# A nanobody against a pentapeptide repeat-containing protein

The surface this nanobody covers is a short helix and the following loop on its target, a pentapeptide repeat-containing protein. The helix is acidic at one end, hydrophobic in the middle and polar at the other end, while the loop carries arginines.

Target sequence: MDTDTVRHIDDPLYEKLRSENMAAFNAAKAKQSQLPSFAHGDFRGLDLRGMDAQGLDLSHAYFRGADLRGIDFSDTQMEGASIAGAKISGCFFPHHLHADEIVISLNHGTRMRYSTRK

Starting nanobody: QWQLVESGGGLVQAGGSLRLSCTASGFTVSNHVMGWYRQTAGNEREWVALILRNGRTVYADSVKGRFTISRDNAKNTVYLQMNSLKPEDTAVYYCTADRLGRGGHVETYWGQGTPVTVSS

Modelled complex:
């Protein structure tokens, strides 16, 4: 049983992601000078392919079963996010995430930790 | 022909301690991510603790600070030391090993499970 609290996000930009309208999300994001935080957000099972993830705060977000293929997360806050069963081929991840953290999150649903060693 | 054999489960009073053991055969435990899952009544199995190939450990928030995963490579054995046990820790505990499957997929291999009951 997942006892973590999924954050309720009341923001039109988040609603575009929930509706899987990436063209509308990307267009709206490009016009905003400040981005809302999506920390602890619920993205489970969503098809997010094509999302412009640059600059987003997705820390501690839930991606169980999501389709993330091809997304560039290299400039995205992702520490604490979980990706159990997600599709991730072609993704770029933040450089402080070691491959082992990504793999155990995919297989076990652990929250990914940034490395303090290189 | 991998085998994982758990032992050490049983009945214990709240606040007590228990050590689970998992002896592996057919592979070397230090070459794989090893772990413990548990299944409480009416719920899906959930991970509790993992130990990575390099020895780093990961714990579920509900057990952090109370449980310790470790391994003894000479005995090819993984342990779960459970301290400050609570009734909500009552579950069947399963030893796991990550296995590289066909096509490069990582799969979870499971032991038979060992029941733990924590009485109030």
């Amino acid at each position: 049983m997942d006892t973590d609290t999924v954050r309720h996000i009341d923001d039109p930009l988040y609603e575009k992601l929930r509706s899987e309208n990436m063209a509308a999300f990307n267009a709206a994001k490009a016009k905003q000078s400040q981005l809302p935080s999506f920390a602890h957000g619920d993205f489970r099972g969503l098809d997010l392919r094509g999302m412009d993830a640059q600059g987003l705060d997705l820390s501690h977000a839930y991606f169980r079963g999501a389709d993330l293929r091809g997304i560039d997360f290299s400039d995205t806050q992702m520490e604490g996010a979980s990706i159990a069963g997600a599709k991730i081929s072609g993704c770029f991840f933040p450089h402080h995430l070691h491959a082992d953290e990504i793999v155990i999150s995919l297989n076990h649903g652990t929250r990914m930790r940034y490395s303090t060693r290189k | 022909q991998w085998q994982l054999v758990e032992s050490g489960g049983g009945l214990v009073q709240a606040g007590g301690s228990l050590r689970l053991s998992c002896t592996a055969s057919g592979f070397t435990v230090s070459n794989h991510v090893m772990g413990w899952y548990r299944q409480t009544a009416g719920n899906e199995r959930e991970w509790v603790a993992l130990i990575l190939r390099n020895g780093r450990t990961v714990y579920a928030d509900s057990v952090k600070g109370r449980f310790t995963i470790s391994r003894d490579n000479a005995k090819n054995t993984v342990y779960l030391q459970m301290n400050s046990l609570k009734p909500e820790d009552t579950a069947v505990y399963y030893c796991t090993a990550d296995r590289l499957g066909r096509g490069g997929h990582v799969e979870t291999y499971w032991g038979q499970g060992t029941p733990v009951t924590v009485s109030s």

All structures and binding outcomes here are computed, and none has been measured. Numbering is sequential along each chain and follows no antibody scheme. Mutations are always in the nanobody, and each variant is compared with its parent, the best design so far.

## R56->Y + V58->L + D98->N

In CDR2, R56 forms a salt bridge with target E101, and V58 rests against target T110. In CDR3, D98 hydrogen-bonds to target N107 and H108. Together, these mutations sharply lower predicted affinity. The variant cannot be placed reliably, and no single mutation can be blamed.

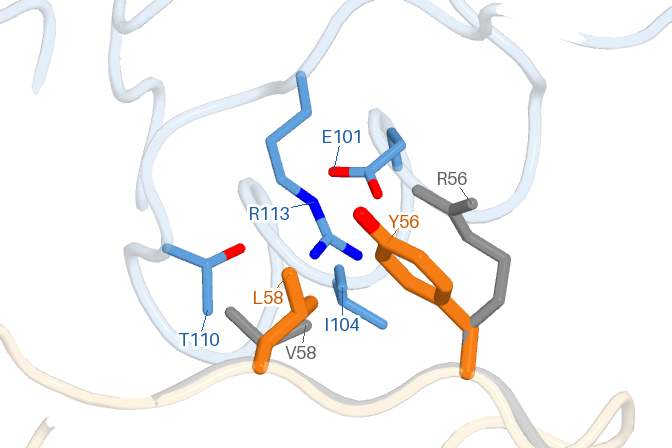
V58->L and R56->Y on the parent's pose, with old side chains gray, new ones orange, and target E101, I104, T110 and R113 blue. These views use one predicted model apiece and draw its polar contacts as dashes; the description keeps to bonds found in a majority of the models.

## T108->L

T108 in CDR3 hydrogen-bonds to target N107. Of parent and variant, the parent is by far the better predicted binder. No dependable complex emerges. Leucine has no hydroxyl and is larger, so it probably suits this polar spot poorly.

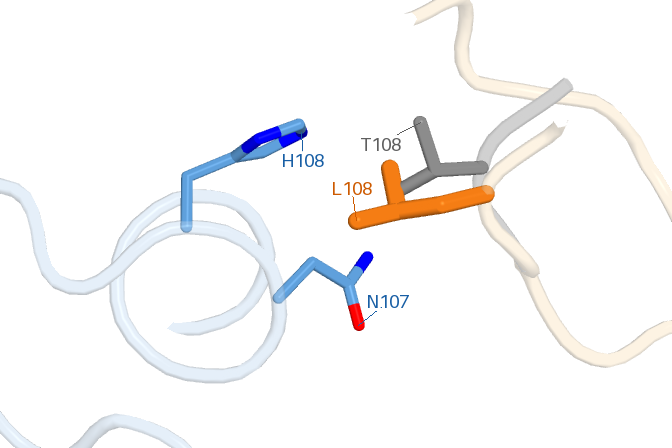
T108->L beside target N107 and H108.

## R53->N + T57->D + D98->Y

In CDR2, R53 pairs with target D100, and T57 makes a backbone hydrogen bond to target R113. D98 bonds to target N107 and H108. The modelled complex is much weaker than the parent's. Its geometry is uncertain, though losing polar partners at both ends of the helix is a plausible cause.

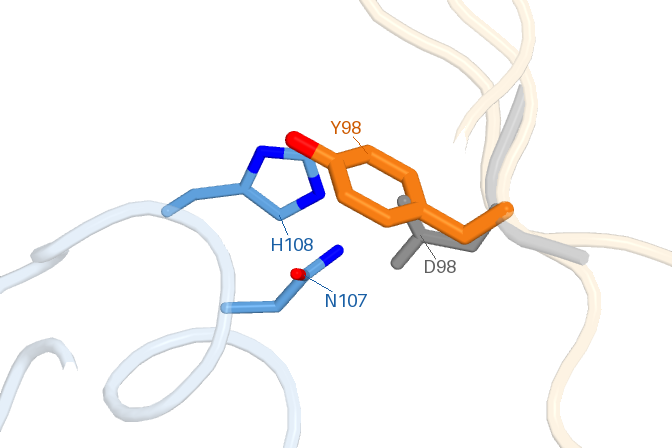
D98->Y on the parent's pose, near target N107 and H108.

## R56->E

R56 lies between opposite target charges, attracted by E101 and repelled by R113. Reversing its charge leaves predicted affinity about unchanged, and the parent stays. E56 now pairs with target R113 and sits close to target E101, so attraction and repulsion seem simply to trade places.

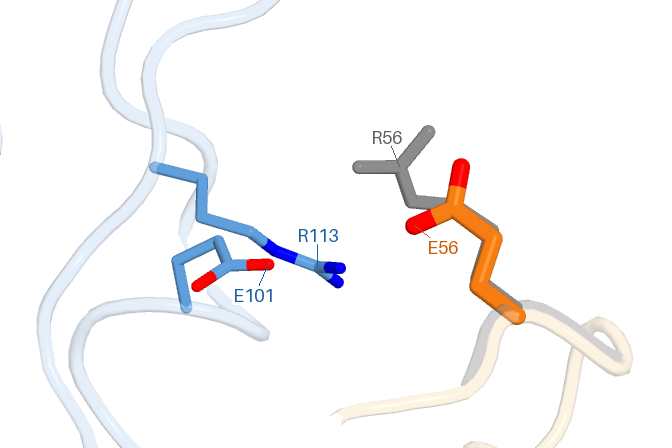
R56->E with target E101 and R113.

## L50->Y

L50 in CDR2 lies against target I104 and H108. Between the two designs, the prediction strongly favors the parent. The variant finds no clear binding position, perhaps because a tyrosine ring is too bulky for the middle of the interface.

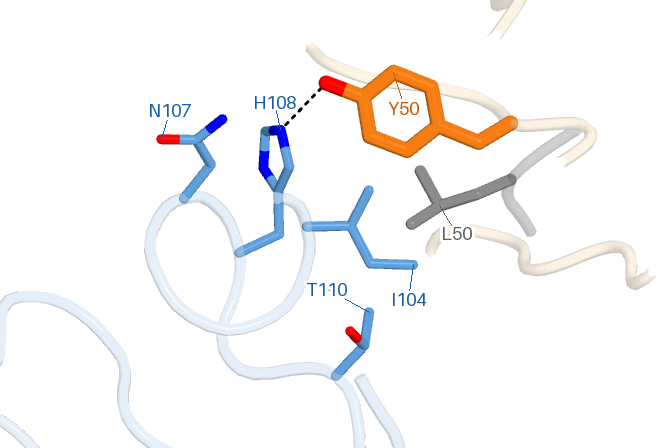
L50->Y among target I104, N107, H108 and T110.

## D98->R

D98 offers a short, acidic hydrogen-bond acceptor to target N107 and H108. With arginine here, the complex is predicted to hold much less tightly. New contacts are unresolved, but a long, positive donor is unlikely to reproduce those bonds.

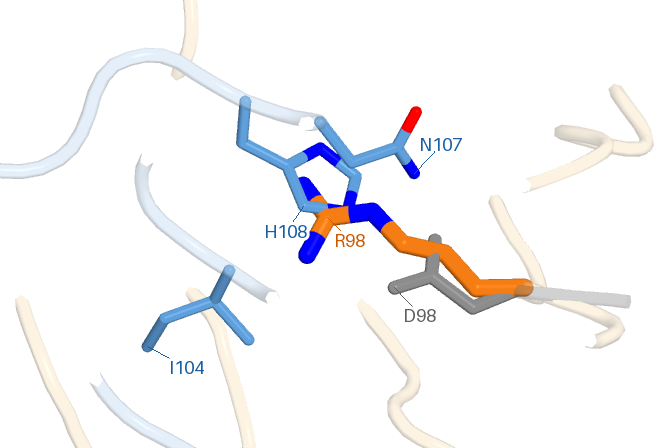
D98->R on the parent's pose, near target I104, N107 and H108.

## R56->Y + V58->L + G104->L

R56 and V58 contact target E101 and T110 respectively, while G104 in CDR3 has no steady partner. The combined effect is a large fall in predicted affinity. Without a trustworthy structure, the CDR2 mutations cannot be separated from the one in CDR3.

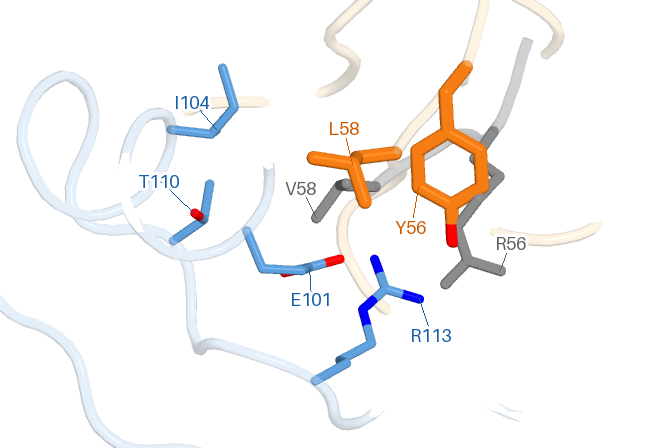
V58->L and R56->Y near target E101, I104, T110 and R113.

## V58->L + D98->E + G101->L

V58 touches target T110, D98 bonds to target N107 and H108, and G101 in CDR3 makes no lasting contact. Of the two designs, the parent is expected to bind far better. The variant's placement is unclear. Keeping the negative charge at position 98 is evidently not enough in this combination.

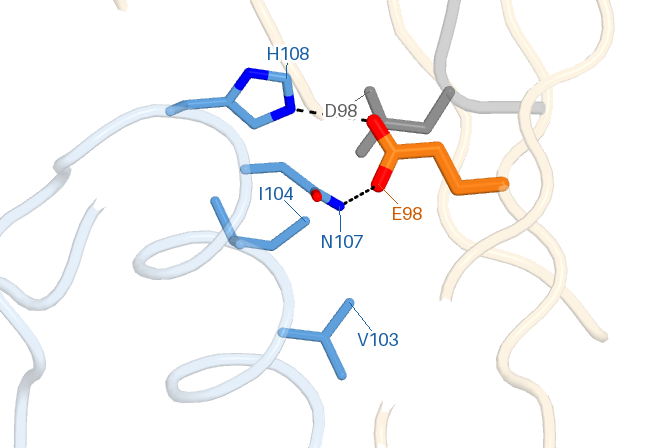
D98->E beside target V103, I104, N107 and H108.

## R53->K + D98->Y + E107->Y

R53 pairs with target D100, D98 bonds to target N107 and H108, and E107 in CDR3 only grazes target N107. The computed complex is far weaker than the parent's. It has no settled arrangement; two new rings may crowd the helix's polar end.

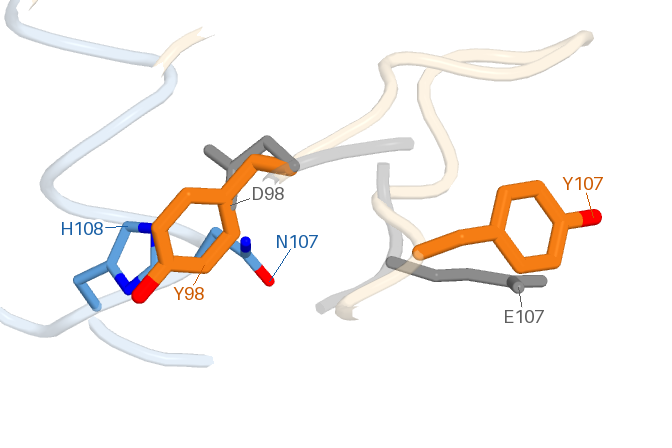
D98->Y and E107->Y on the parent's pose, near target N107 and H108.

## R53->T + R56->K + T108->N

R53 and R56 form salt bridges with target D100 and E101, and T108 bonds to target N107. These mutations greatly reduce predicted affinity. The new interface is undefined. Threonine cannot keep the salt bridge to target D100, which may be part of the cost.

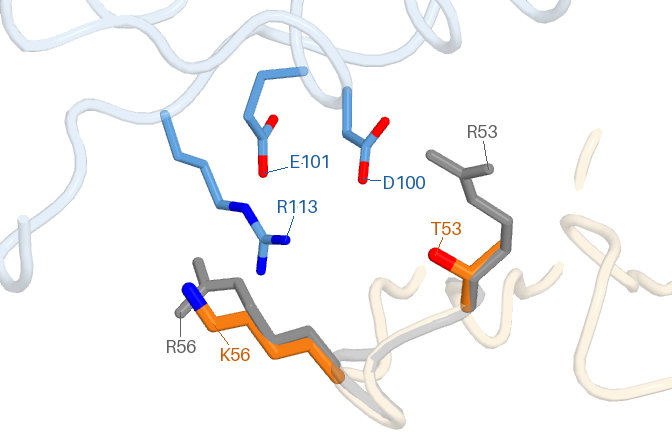
R56->K and R53->T on the parent's pose, near target D100, E101 and R113.

## R56->L + V58->L + V106->I

R56 and V58 meet target E101 and T110, while V106 in CDR3 leans on target V103. The better predicted binder, by a wide margin, is the parent. No convincing pose appears. Every variant containing V58->L has fared badly, although none tests it alone.

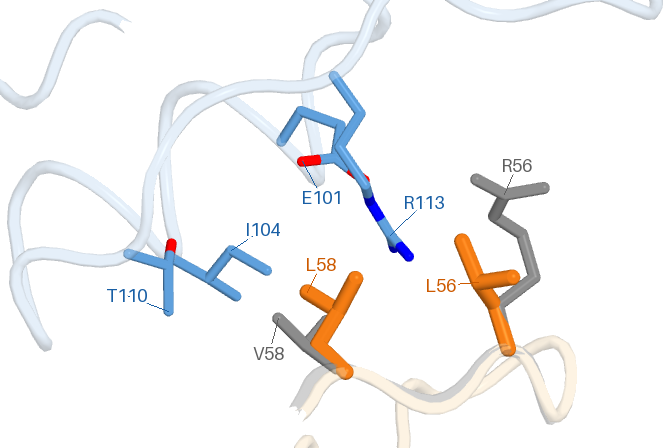
V58->L and R56->L on the parent's pose, near target E101, I104, T110 and R113.

## N54->D + G101->L + H105->Y

N54 in CDR2 and G101 and H105 in CDR3 all lack steady target contacts. The variant is predicted to bind much less tightly than the parent. It cannot be positioned with confidence, and the contacts do not explain the loss.

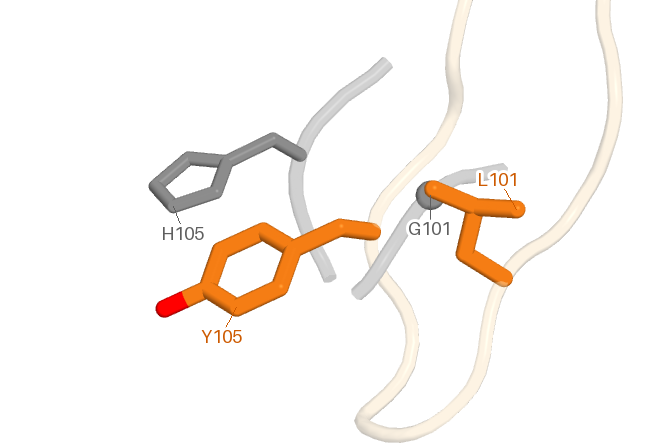
H105->Y and G101->L on the parent's pose, with no target residue close enough to draw.

## V33->I

V33 in CDR1 touches target I104. This mutation raises predicted affinity, and the variant becomes the parent.

I33 reaches target D100 as well as I104, and the pose shifts. Nanobody W47 gains contact with target H108, R53 adds a backbone hydrogen bond to target D100, and R56 settles against target E101. The hydrogen bonds from nanobody T57 and D98 disappear. One extra carbon appears to reseat the nanobody, with gains that outweigh those losses.

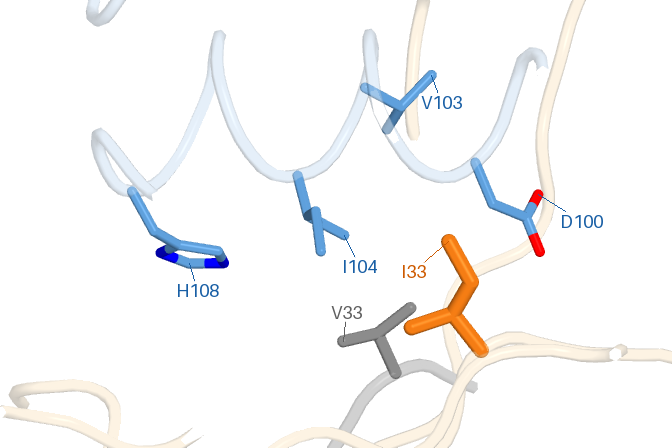
V33->I with target D100, V103, I104 and H108.

## L50->G + L52->F + R53->L

In the new parent's CDR2, L50 touches target I104 and H108, L52 touches target D100, E101 and I104, and R53 pairs with target D100. Of the two designs, the parent has much the higher predicted affinity. The variant has no reliable pose. A cavity, added bulk and a lost salt bridge could each contribute.

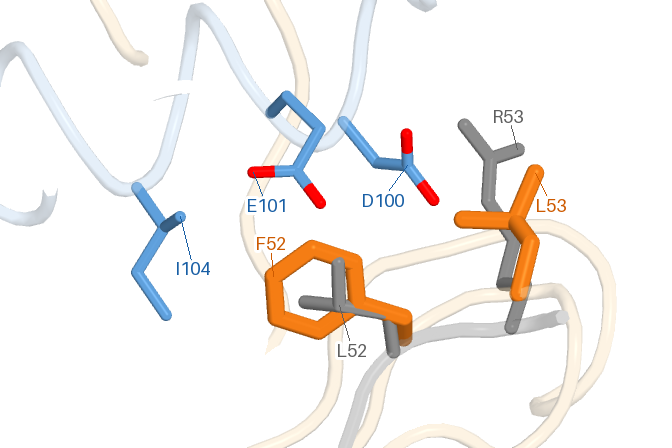
L52->F and R53->L near target D100, E101 and I104.

## V58->I

V58 now rests against both I104 and T110 of the target. The variant complex is modelled as far weaker than the parent's. Its structure is uncertain, and the contacts offer no clear reason why so small a change costs so much.

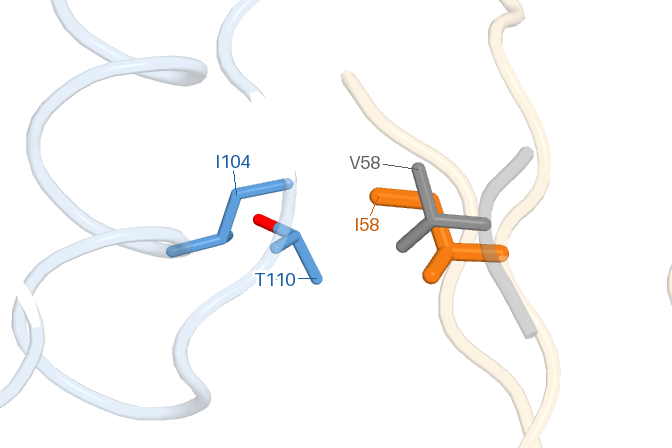
V58->I beside target I104 and T110.

## L100->I

L100 in CDR3 lies against target V103. The mutation keeps predicted affinity about the same and is not carried forward. I100 only brushes target D100 and V103, suggesting that close packing here matters little in this parent.

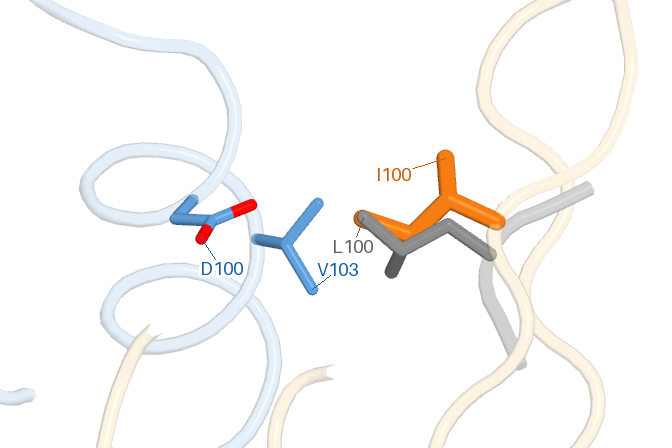
L100->I near target D100 and V103.

## N54->S + V58->I + G104->Y

N54 and G104 have no steady partners, while V58 touches target I104 and T110. Of parent and variant, the variant is by far the better predicted binder, so all three mutations are carried forward.

Y104 nestles against target I88, F93, A99, I102 and V103, a hydrophobic patch well suited to an aromatic ring. S54 makes no steady contact, and I58 keeps valine's partners. Nanobody I33 loses touch with target I104, as does W47 with target T110. The tyrosine probably drives the gain, though this variant does not isolate it. Notice that V58->I was very costly alone: a mutation's result in isolation need not predict a combination's.

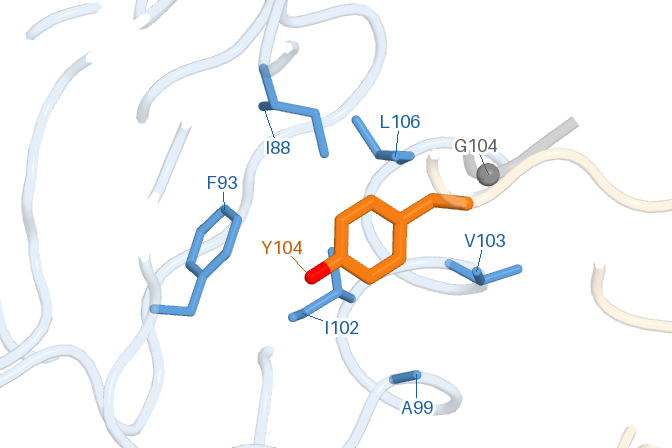
G104->Y among target I88, F93, A99, I102, V103 and L106.

## Y104->S

Y104 covers the hydrophobic patch around target I88 and F93. With serine, the complex is expected to be much less tight, and the parent stays. No well-defined pose remains. Serine is small and polar, so this single mutation supports the inference that the ring anchors CDR3.

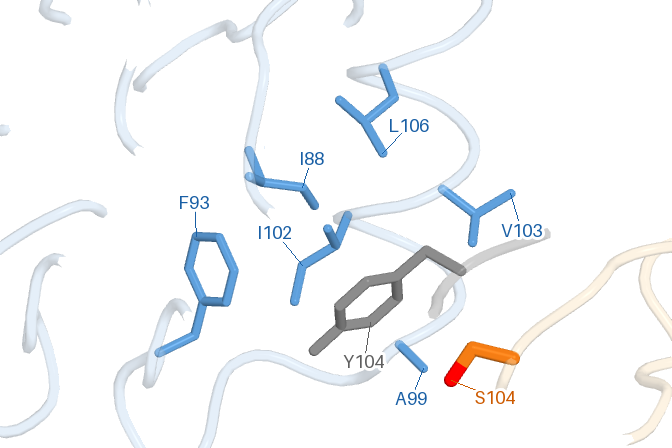
Y104->S on the parent's pose, near target I88, F93, A99, I102, V103 and L106.

## I33->Y + R56->D + I58->Y

I33 touches target D100, and I58 touches target I104 and T110. R56 pairs with target E101, lies against R113 and hydrogen-bonds to the backbone of R111. These mutations steeply lower predicted affinity, so the parent stays.

Y33 hydrogen-bonds to target D100 and Y58 to target E101 and R113, and both rings add packing. D56 pairs with target R113 but sits near the like charge of E101. Elsewhere, nanobody L50 and D98 gain contacts with target H108 while W47 loses its own, and target D100 loses its contact with L52 and its backbone hydrogen bond with R53. The new bonds may come at the expense of a better overall fit.

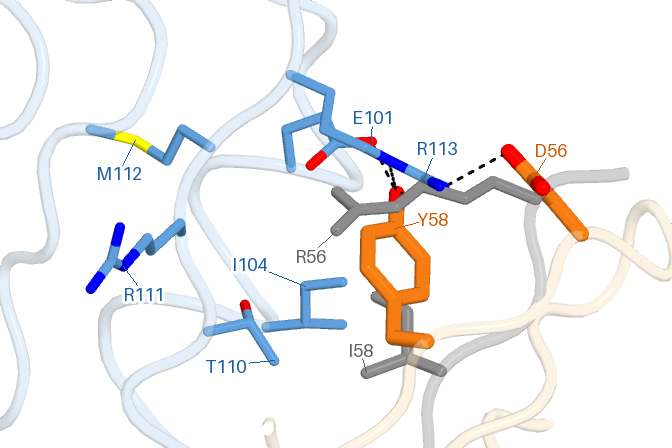
I58->Y and R56->D with target E101, I104, T110, R111, M112 and R113.

## The resulting design

The best design overall carries V33->I + N54->S + V58->I + G104->Y. It is predicted to bind far better than the starting nanobody, with a confidently modelled interface.

Final sequence: QWQLVESGGGLVQAGGSLRLSCTASGFTVSNHIMGWYRQTAGNEREWVALILRSGRTIYADSVKGRFTISRDNAKNTVYLQMNSLKPEDTAVYYCTADRLGRGYHVETYWGQGTPVTVSS

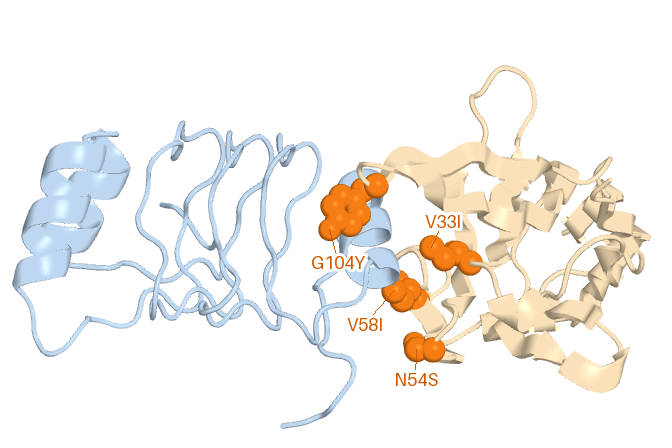
The whole final complex, with the target pale blue, the nanobody pale orange and side chains that differ from the start as orange spheres.

## What this target wants from a binder

The predictions favor a large aromatic side chain, here tyrosine, at nanobody position 104 to cover target I88, F93, A99, I102 and V103. Along the helix they favor moderate aliphatic side chains: I33 against target D100, L50, L52 and I58 around target I104, and L100 and V106 against target V103.

Polar contacts frame this core. Nanobody R53 pairs with target D100, W47 hydrogen-bonds to target H108, and R56 pairs with target E101, although glutamate serves about equally at position 56 in the starting design.

The predictions argue against serine at nanobody position 104 and, in the starting design, against tyrosine at 50, arginine at 98 and leucine at 108. Replacing R53, or putting leucine or tyrosine at 58, also accompanies large predicted losses, but that evidence comes only from combined mutations.